# Designing a nanobody against a cockroach pheromone binding protein

The target was the pheromone binding protein of Rhyparobia maderae.

Target sequence: MRSLQLTCLLAVATATLADSTQSYKDAMGPLVRECMGSVSATEDDFKTVLNRNPLESRTAQCLLACALDKVGLISPEGAIYTGDDLMPVMNRLYGFNDFKTVMKAKAVNDCANQVNGAYPDRCDLIKNFTDCVRNSY

Starting nanobody, numbered sequentially along the chain: QVQLVESGGGLVQAGGSLRLSCAASGSDISRLLMGWYRQAPGKQRELVAAINNEDNTAYADSVKGRFTLSRDNAKNTVYLQMNSLKPEDTAVYYCNVVFGNSYWGQGTQVTVSS

The predicted pose of the binder on its target:
Amino acid sequence: MRSLQLTCLLAVATATLADSTQSYKDAMGPLVRECMGSVSATEDDFKTVLNRNPLESRTAQCLLACALDKVGLISPEGAIYTGDDLMPVMNRLYGFNDFKTVMKAKAVNDCANQVNGAYPDRCDLIKNFTDCVRNSY
Amino acid sequence: QVQLVESGGGLVQAGGSLRLSCAASGSDISRLLMGWYRQAPGKQRELVAAINNEDNTAYADSVKGRFTLSRDNAKNTVYLQMNSLKPEDTAVYYCNVVFGNSYWGQGTQVTVSS
């Protein structure tokens, strides 16, 4: 009897429906883990960052800032990349094949332009950046 | 600065087809994320299709399956093939880079009669 194969087919179908969310978690998860010690983050901070929940604590803000730097979103000068320089990171996080990914890239670009230069503290920069992106949907 | 000239619009009956062209100058578009937008009377300009430097394409749900975006890098030109046109597709159509260009061309009017 092949009942396990039927349940596997259903699990595969549900996994494909969540591909862009899982792609983000797969790319960011290890990088967030690498950053936890440097900011003394808790497992709740990890879940907040990975689930893209609002960053209400400074520890969560600094955790995400560290991970976004490691994924390649932040320039050596501390600015968030904009324009077509975003596309390698957006492809790494989400892939291009979905129109929602193009709209995310637009929101990321517009928010980066809005917050770059306004926050010398990297953690404040990332807090305000993510708030901007969240409000743009 | 990228400058863009749209052409190929016109009046067509519902169910018909049109092919729009967008000739770009002032910059090479082959490495850029390019988009087609439309603006219906009284509405905001909206993105309907995009193409990246690898010719991967993405479409808004309202046009998916009916519109096809392509690029000819030798001519620095993008195209929008519009099939199965509906009266709700009536709009001025524009192309642009997705990032960073504040200039818009004149657009090209598409009018779909019932």

All structures and changes in binding described here were computed, and none was measured.

## Variant 1

The first variant combined R31->Q, N56->F and F99->Q. Binder R31 (CDR1) grazed target D84, N56 (CDR2) rested against target F96, and F99 (CDR3) lay among target G83, D84, M87, A105 and N109.

Together they were predicted to destabilize the complex severely, and no reliable binding geometry emerged. Putting a polar amide into F99's partly nonpolar site was a plausible cause, though not an isolated one.

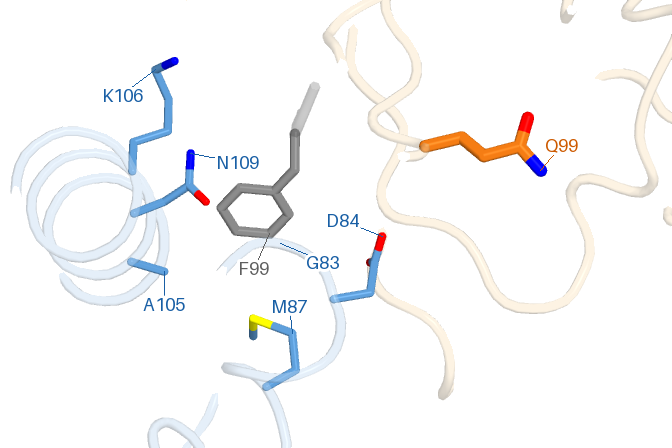
F99->Q overlaid on the starting pose near target G83, D84, M87, A105, K106 and N109, with the old side chain gray, the new one orange and target residues blue. Here and below, any dashes link polar atoms that lie close in one sampled model; the description keeps to bonds found in a majority of the models.

## Variant 2

Y59->W enlarged a CDR2 residue that only brushed target F99.

The replacement was predicted to be tolerated, without benefit. Tryptophan remained peripheral, probably leaving its larger ring little to bury, although binder A58 gained contact with target F96. The starting design remained the current lead.

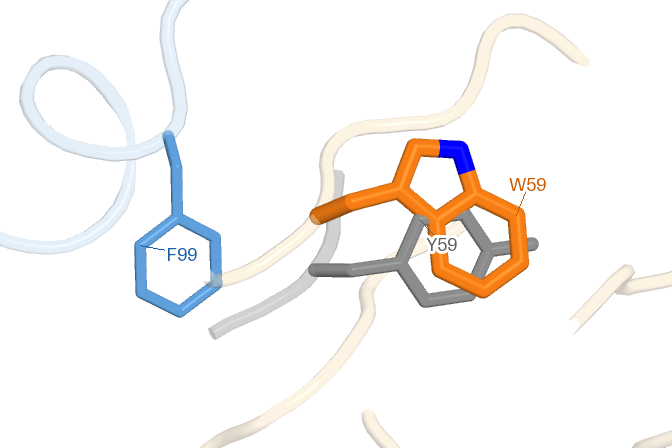
Y59->W beside target F99.

## Variant 3

T57->M altered a CDR2 residue in marginal contact with target F96.

Predicted binding was essentially unchanged. Methionine engaged F96 no better, and a new contact between binder L32 and target D84 brought no evident gain. The replacement was not kept.

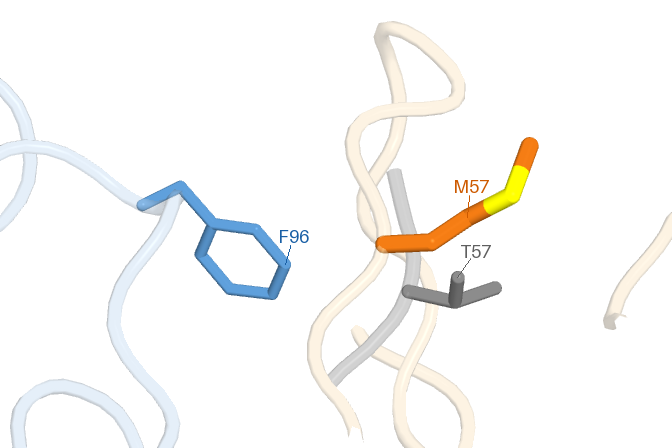
T57->M beside target F96.

## Variant 4

L32->H replaced a CDR1 leucine that just reached target D84.

This was predicted to stabilize the complex. Histidine lay against D84 and hydrogen-bonded to it, probably giving the acidic residue a polar partner that leucine could not supply. The variant became the current lead.

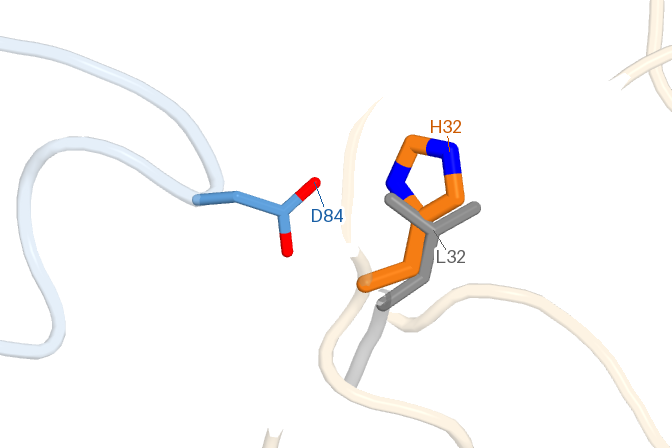
L32->H beside target D84.

## Variant 5

N56->R, T57->F and F99->R came together. In CDR2, N56 contacted target F96 and T57 skimmed target N97. Binder F99 occupied its site around target M87 and A105, now also touching K106.

The combination was predicted to be highly damaging and could not be placed reliably. As in variant 1, a polar side chain at binder position 99 was suspect, here a positive one near target K106.

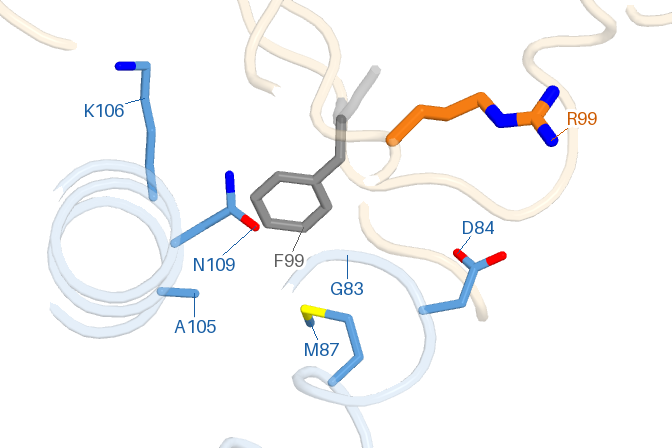
F99->R among target G83, D84, M87, A105, K106 and N109.

## Variant 6

This variant carried N56->F, G100->N and S102->Q. Binder N56 lay against target F96, while G100 and S102 in CDR3 had no persistent partners.

The set was predicted to be advantageous and became the current lead. F56 only grazed target F96, and N100 and Q102 made no lasting contacts, but binder F99 gained a backbone hydrogen bond to target N109. CDR3 may have settled differently, though no single replacement could be credited.

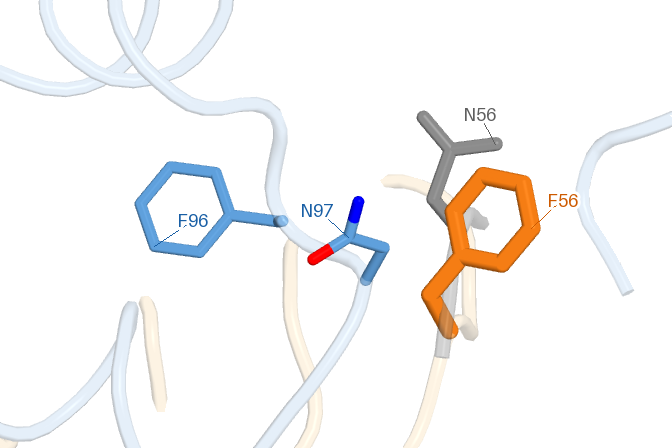
N56->F near target F96 and N97.

## Variant 7

A50->S added a hydroxyl to a CDR2 alanine that sat against target V102.

This small change was predicted to destabilize the complex greatly, leaving no dependable binding geometry. The hydroxyl may have been shielded from water by the valine without finding a hydrogen-bond partner.

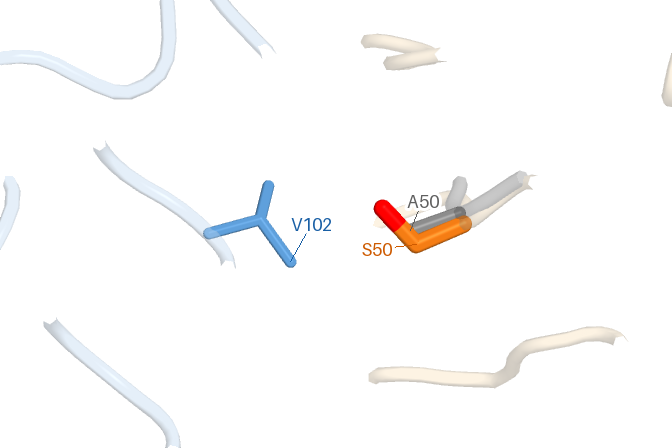
A50->S overlaid on the lead's pose beside target V102.

## Variant 8

L33->Y was paired with A50->S. Binder L33 (CDR1) lightly touched target D84, M87, F96 and V102, and A50 contacted V102.

The pair was predicted to be very damaging, again with no credible placement. Serine alone had done the same, so the tyrosine could not be judged beyond its failure to compensate.

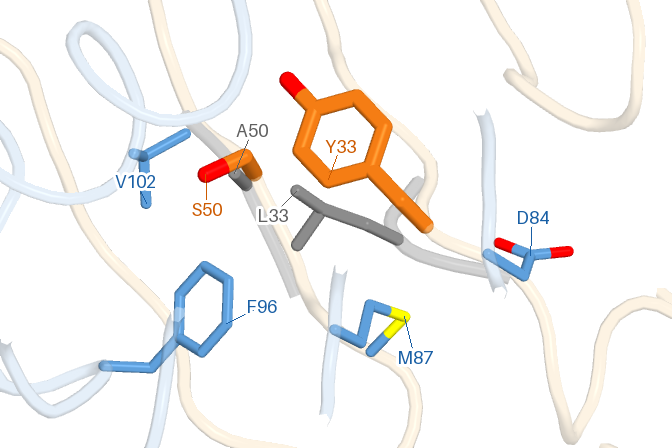
L33->Y and A50->S overlaid on the lead's pose near target D84, M87, F96 and V102.

## Variant 9

F56->R and N101->P replaced a CDR2 ring that brushed target F96 and a CDR3 amide that hydrogen-bonded to target D110.

The two were predicted to stabilize the complex, and this became the current lead. Neither new residue held a target contact, and binder F99 lost its backbone bond to target N109. However, binder L33 gained a backbone hydrogen bond to target D84, and both L33 and N52 settled against target F96. The benefit seemed indirect, perhaps through proline stiffening CDR3.

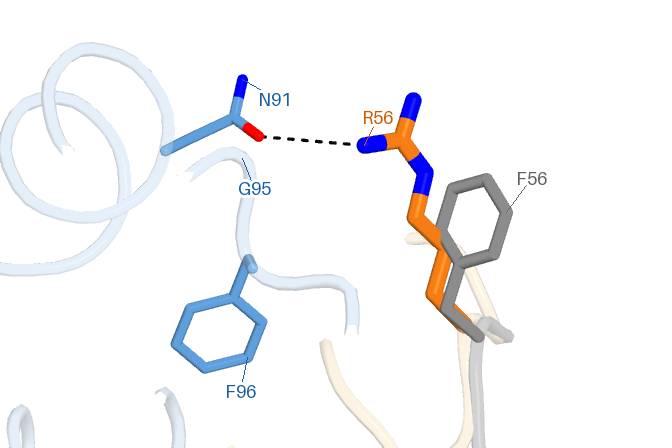
F56->R near target N91, G95 and F96.

## Variant 10

L33->M accompanied A50->Y. Binder L33 contacted target F96 and bonded through its backbone to D84, while A50 touched target V102.

The prediction was a less stable complex. M33 kept the backbone bond but exchanged F96 for M87. Y50 contacted target F99 and V102 and hydrogen-bonded to the D98 backbone. Yet binder H32 and N52 lost their packing against target D84 and F96, respectively, suggesting that the added bulk shifted the interface.

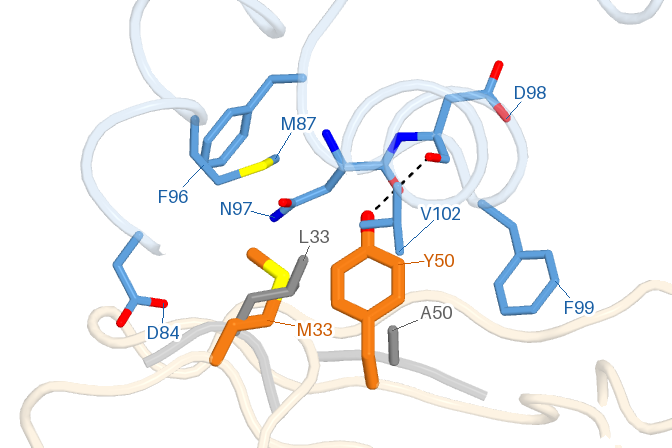
L33->M and A50->Y near target D84, M87, F96, N97, D98, F99 and V102.

## Variant 11

H32->L and L33->N changed both CDR1 residues that hydrogen-bonded to target D84, with L33 also contacting target F96.

This pair was predicted to be damaging. N33 kept the backbone bond and added another hydrogen bond to D84, but lost F96, while L32 only skimmed D84. The new bond apparently could not repay the lost histidine interaction and nonpolar contact.

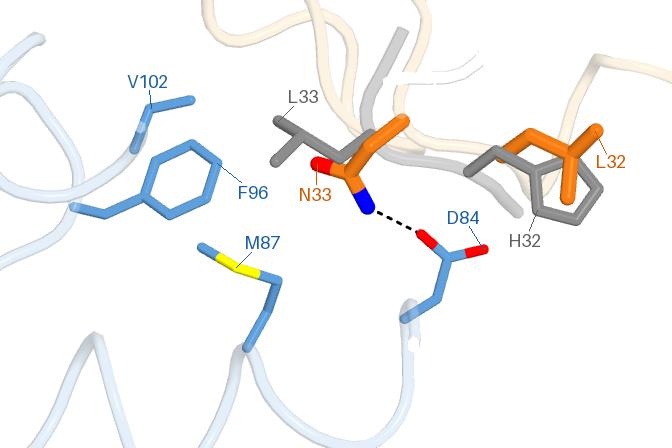
L33->N and H32->L near target D84, M87, F96 and V102.

## Variant 12

D55->G and F99->L altered a CDR2 residue without a stable partner and the CDR3 ring lying among target G83, D84, M87, A105, K106 and N109.

They were predicted to be tolerated, but offered no gain and were not kept. G55 stayed uninvolved. L99 retained every partner except D84, which also lost its bond to the backbone of binder L33. Compared with variants 1 and 5, this suggested that position 99 needed hydrophobic bulk more than aromaticity.

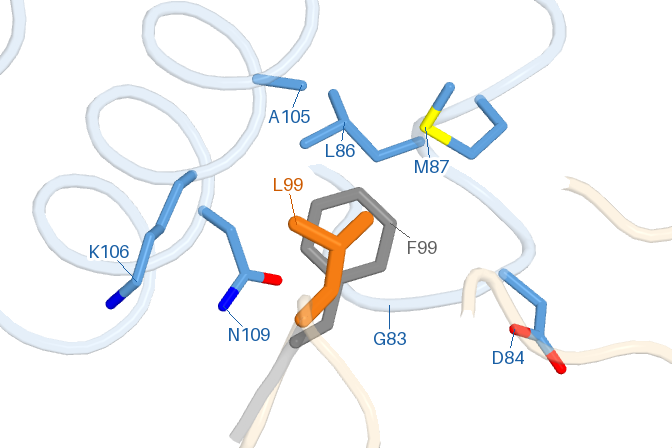
F99->L among target G83, D84, L86, M87, A105, K106 and N109.

## Variant 13

L33->M and N52->Q (CDR2) lengthened two binder side chains resting on target F96.

Predicted stability hardly moved, and the current lead stood. M33 kept the backbone bond to target D84 and contacted M87 and V102, while Q52 merely grazed M87. The new nonpolar contacts may have offset the loss of F96 and of binder H32's packing against D84. This made tyrosine the likelier liability in variant 10.

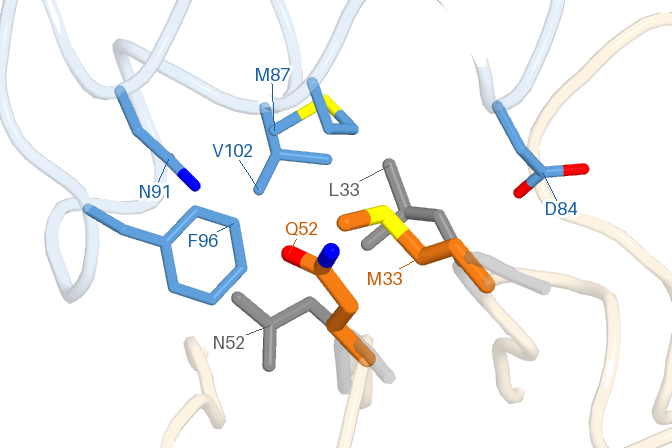
L33->M and N52->Q near target D84, M87, N91, F96 and V102.

## Variant 14

Y59->K was combined with N100->E. Binder Y59 brushed target F99, and in the current lead N100 hydrogen-bonded to target N109 and N113.

The replacements were predicted to destabilize the complex. K59 stayed peripheral, E100 bonded only to N113, and binder A58 and F99 lost contact with target D98 and K106, respectively. An amide can both donate and accept hydrogen bonds, so it may have suited the two target asparagines better than a carboxylate.

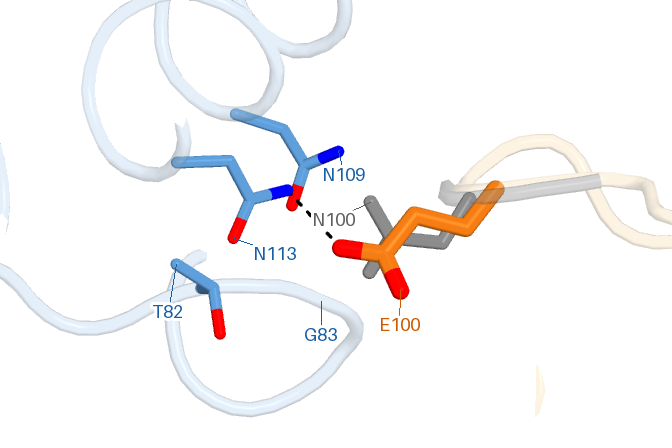
N100->E near target T82, G83, N109 and N113.

## Variant 15

L33->N, Y59->W and N100->Y replaced binder residues that, respectively, engaged target D84 and F96, grazed target F99, and bonded to target N109 and N113.

Severe damage was predicted, with no trustworthy binding geometry. N33 and W59 had each allowed a defined complex before, which cast suspicion on the bulky Y100, though the combination could have been responsible.

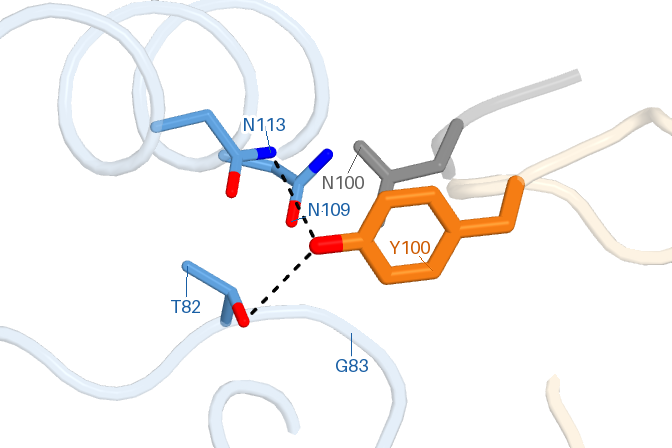
N100->Y near target T82, G83, N109 and N113.

## Variant 16

H32->R and L33->K placed positive charges at the two CDR1 positions bonded to target D84, of which L33 also touched target F96.

A loss of stability was predicted. R32 formed a salt bridge with D84, and K33 contacted target M87 and V102 and hydrogen-bonded to N97. However, position 33 lost its backbone bond, and both it and binder N52 left F96. Placing lysine among nonpolar residues may have cost more than the salt bridge returned.

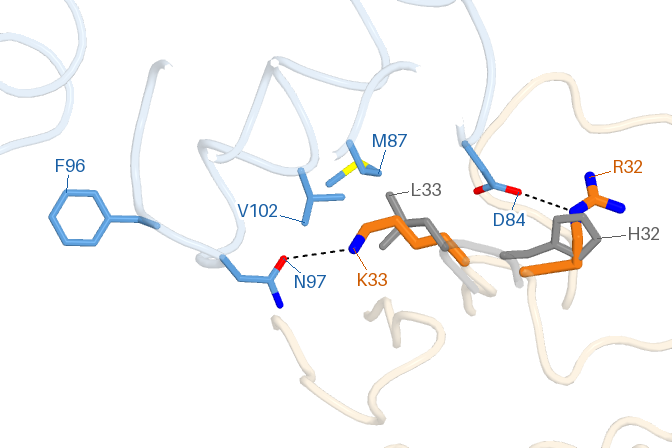
L33->K and H32->R near target D84, M87, F96, N97 and V102.

## Variant 17

This variant joined H32->L, E54->D and N100->G. Binder H32 bonded to target D84 and N100 to target N109 and N113, while E54 (CDR2) had no regular partner.

The complex was predicted to be strongly destabilized. L32 only grazed D84, D54 and G100 held no contacts, and binder F99 lost touch with D84. Removing hydrogen bonds from two loops at once was the likely cause.

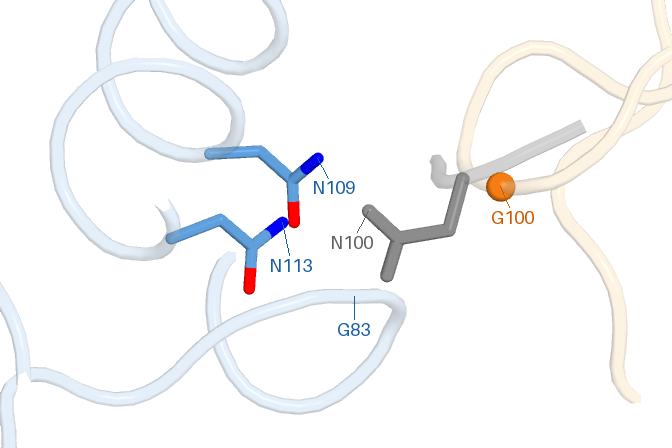
N100->G near target G83, N109 and N113.

## Variant 18

R31->L removed a charge from a CDR1 residue at the fringe of target D84.

It was predicted to be tolerated, with no gain, and was not kept. Leucine was equally peripheral, suggesting that the charge had contributed little.

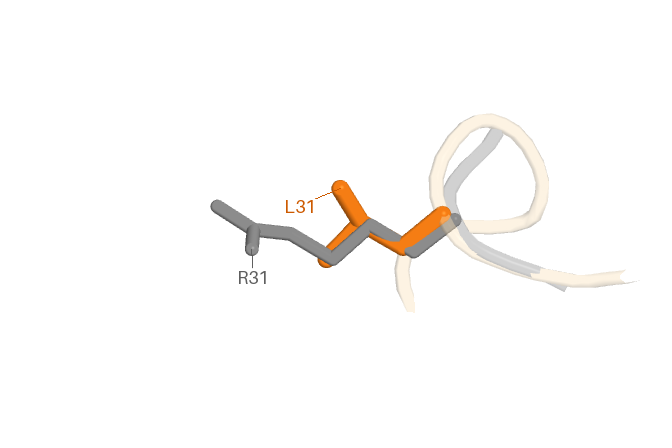
R31->L, with no target residue close enough to be drawn.

## What the predictions favor for this target

The best design was variant 9, which carried L32->H, N56->R, G100->N, N101->P and S102->Q. It had a confidently modelled interface and was predicted to bind far better than the starting nanobody.

Final sequence: QVQLVESGGGLVQAGGSLRLSCAASGSDISRHLMGWYRQAPGKQRELVAAINNEDRTAYADSVKGRFTLSRDNAKNTVYLQMNSLKPEDTAVYYCNVVFNPQYWGQGTQVTVSS

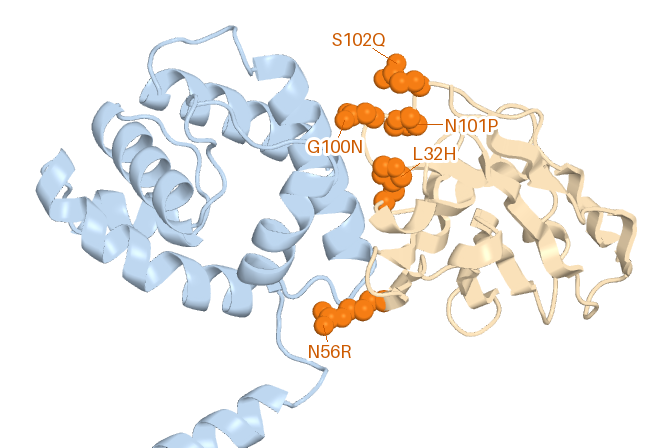
The final complex, with the target pale blue, the binder pale orange and side chains that differ from the start as orange spheres.

The predictions favored nonpolar contacts flanked by well-matched hydrogen bonds. Binder position 99 suited phenylalanine or leucine against target M87 and A105, position 50 suited alanine against target V102, and position 33 suited leucine or methionine, with its backbone bonded to target D84. Histidine at 32 was favored for D84, and asparagine at 100 for target N109 and N113. Binder L47, A58 and A60 covered target F99, and V98 met target K106, but these were never varied.

The clearest replacement to avoid was serine at 50. Polar side chains at 33 or 99, tyrosine at 50 and departures from N100 in the final lead were also disfavored, though only in combinations. Single replacements at the peripheral positions 31, 57 and 59 brought no predicted gain.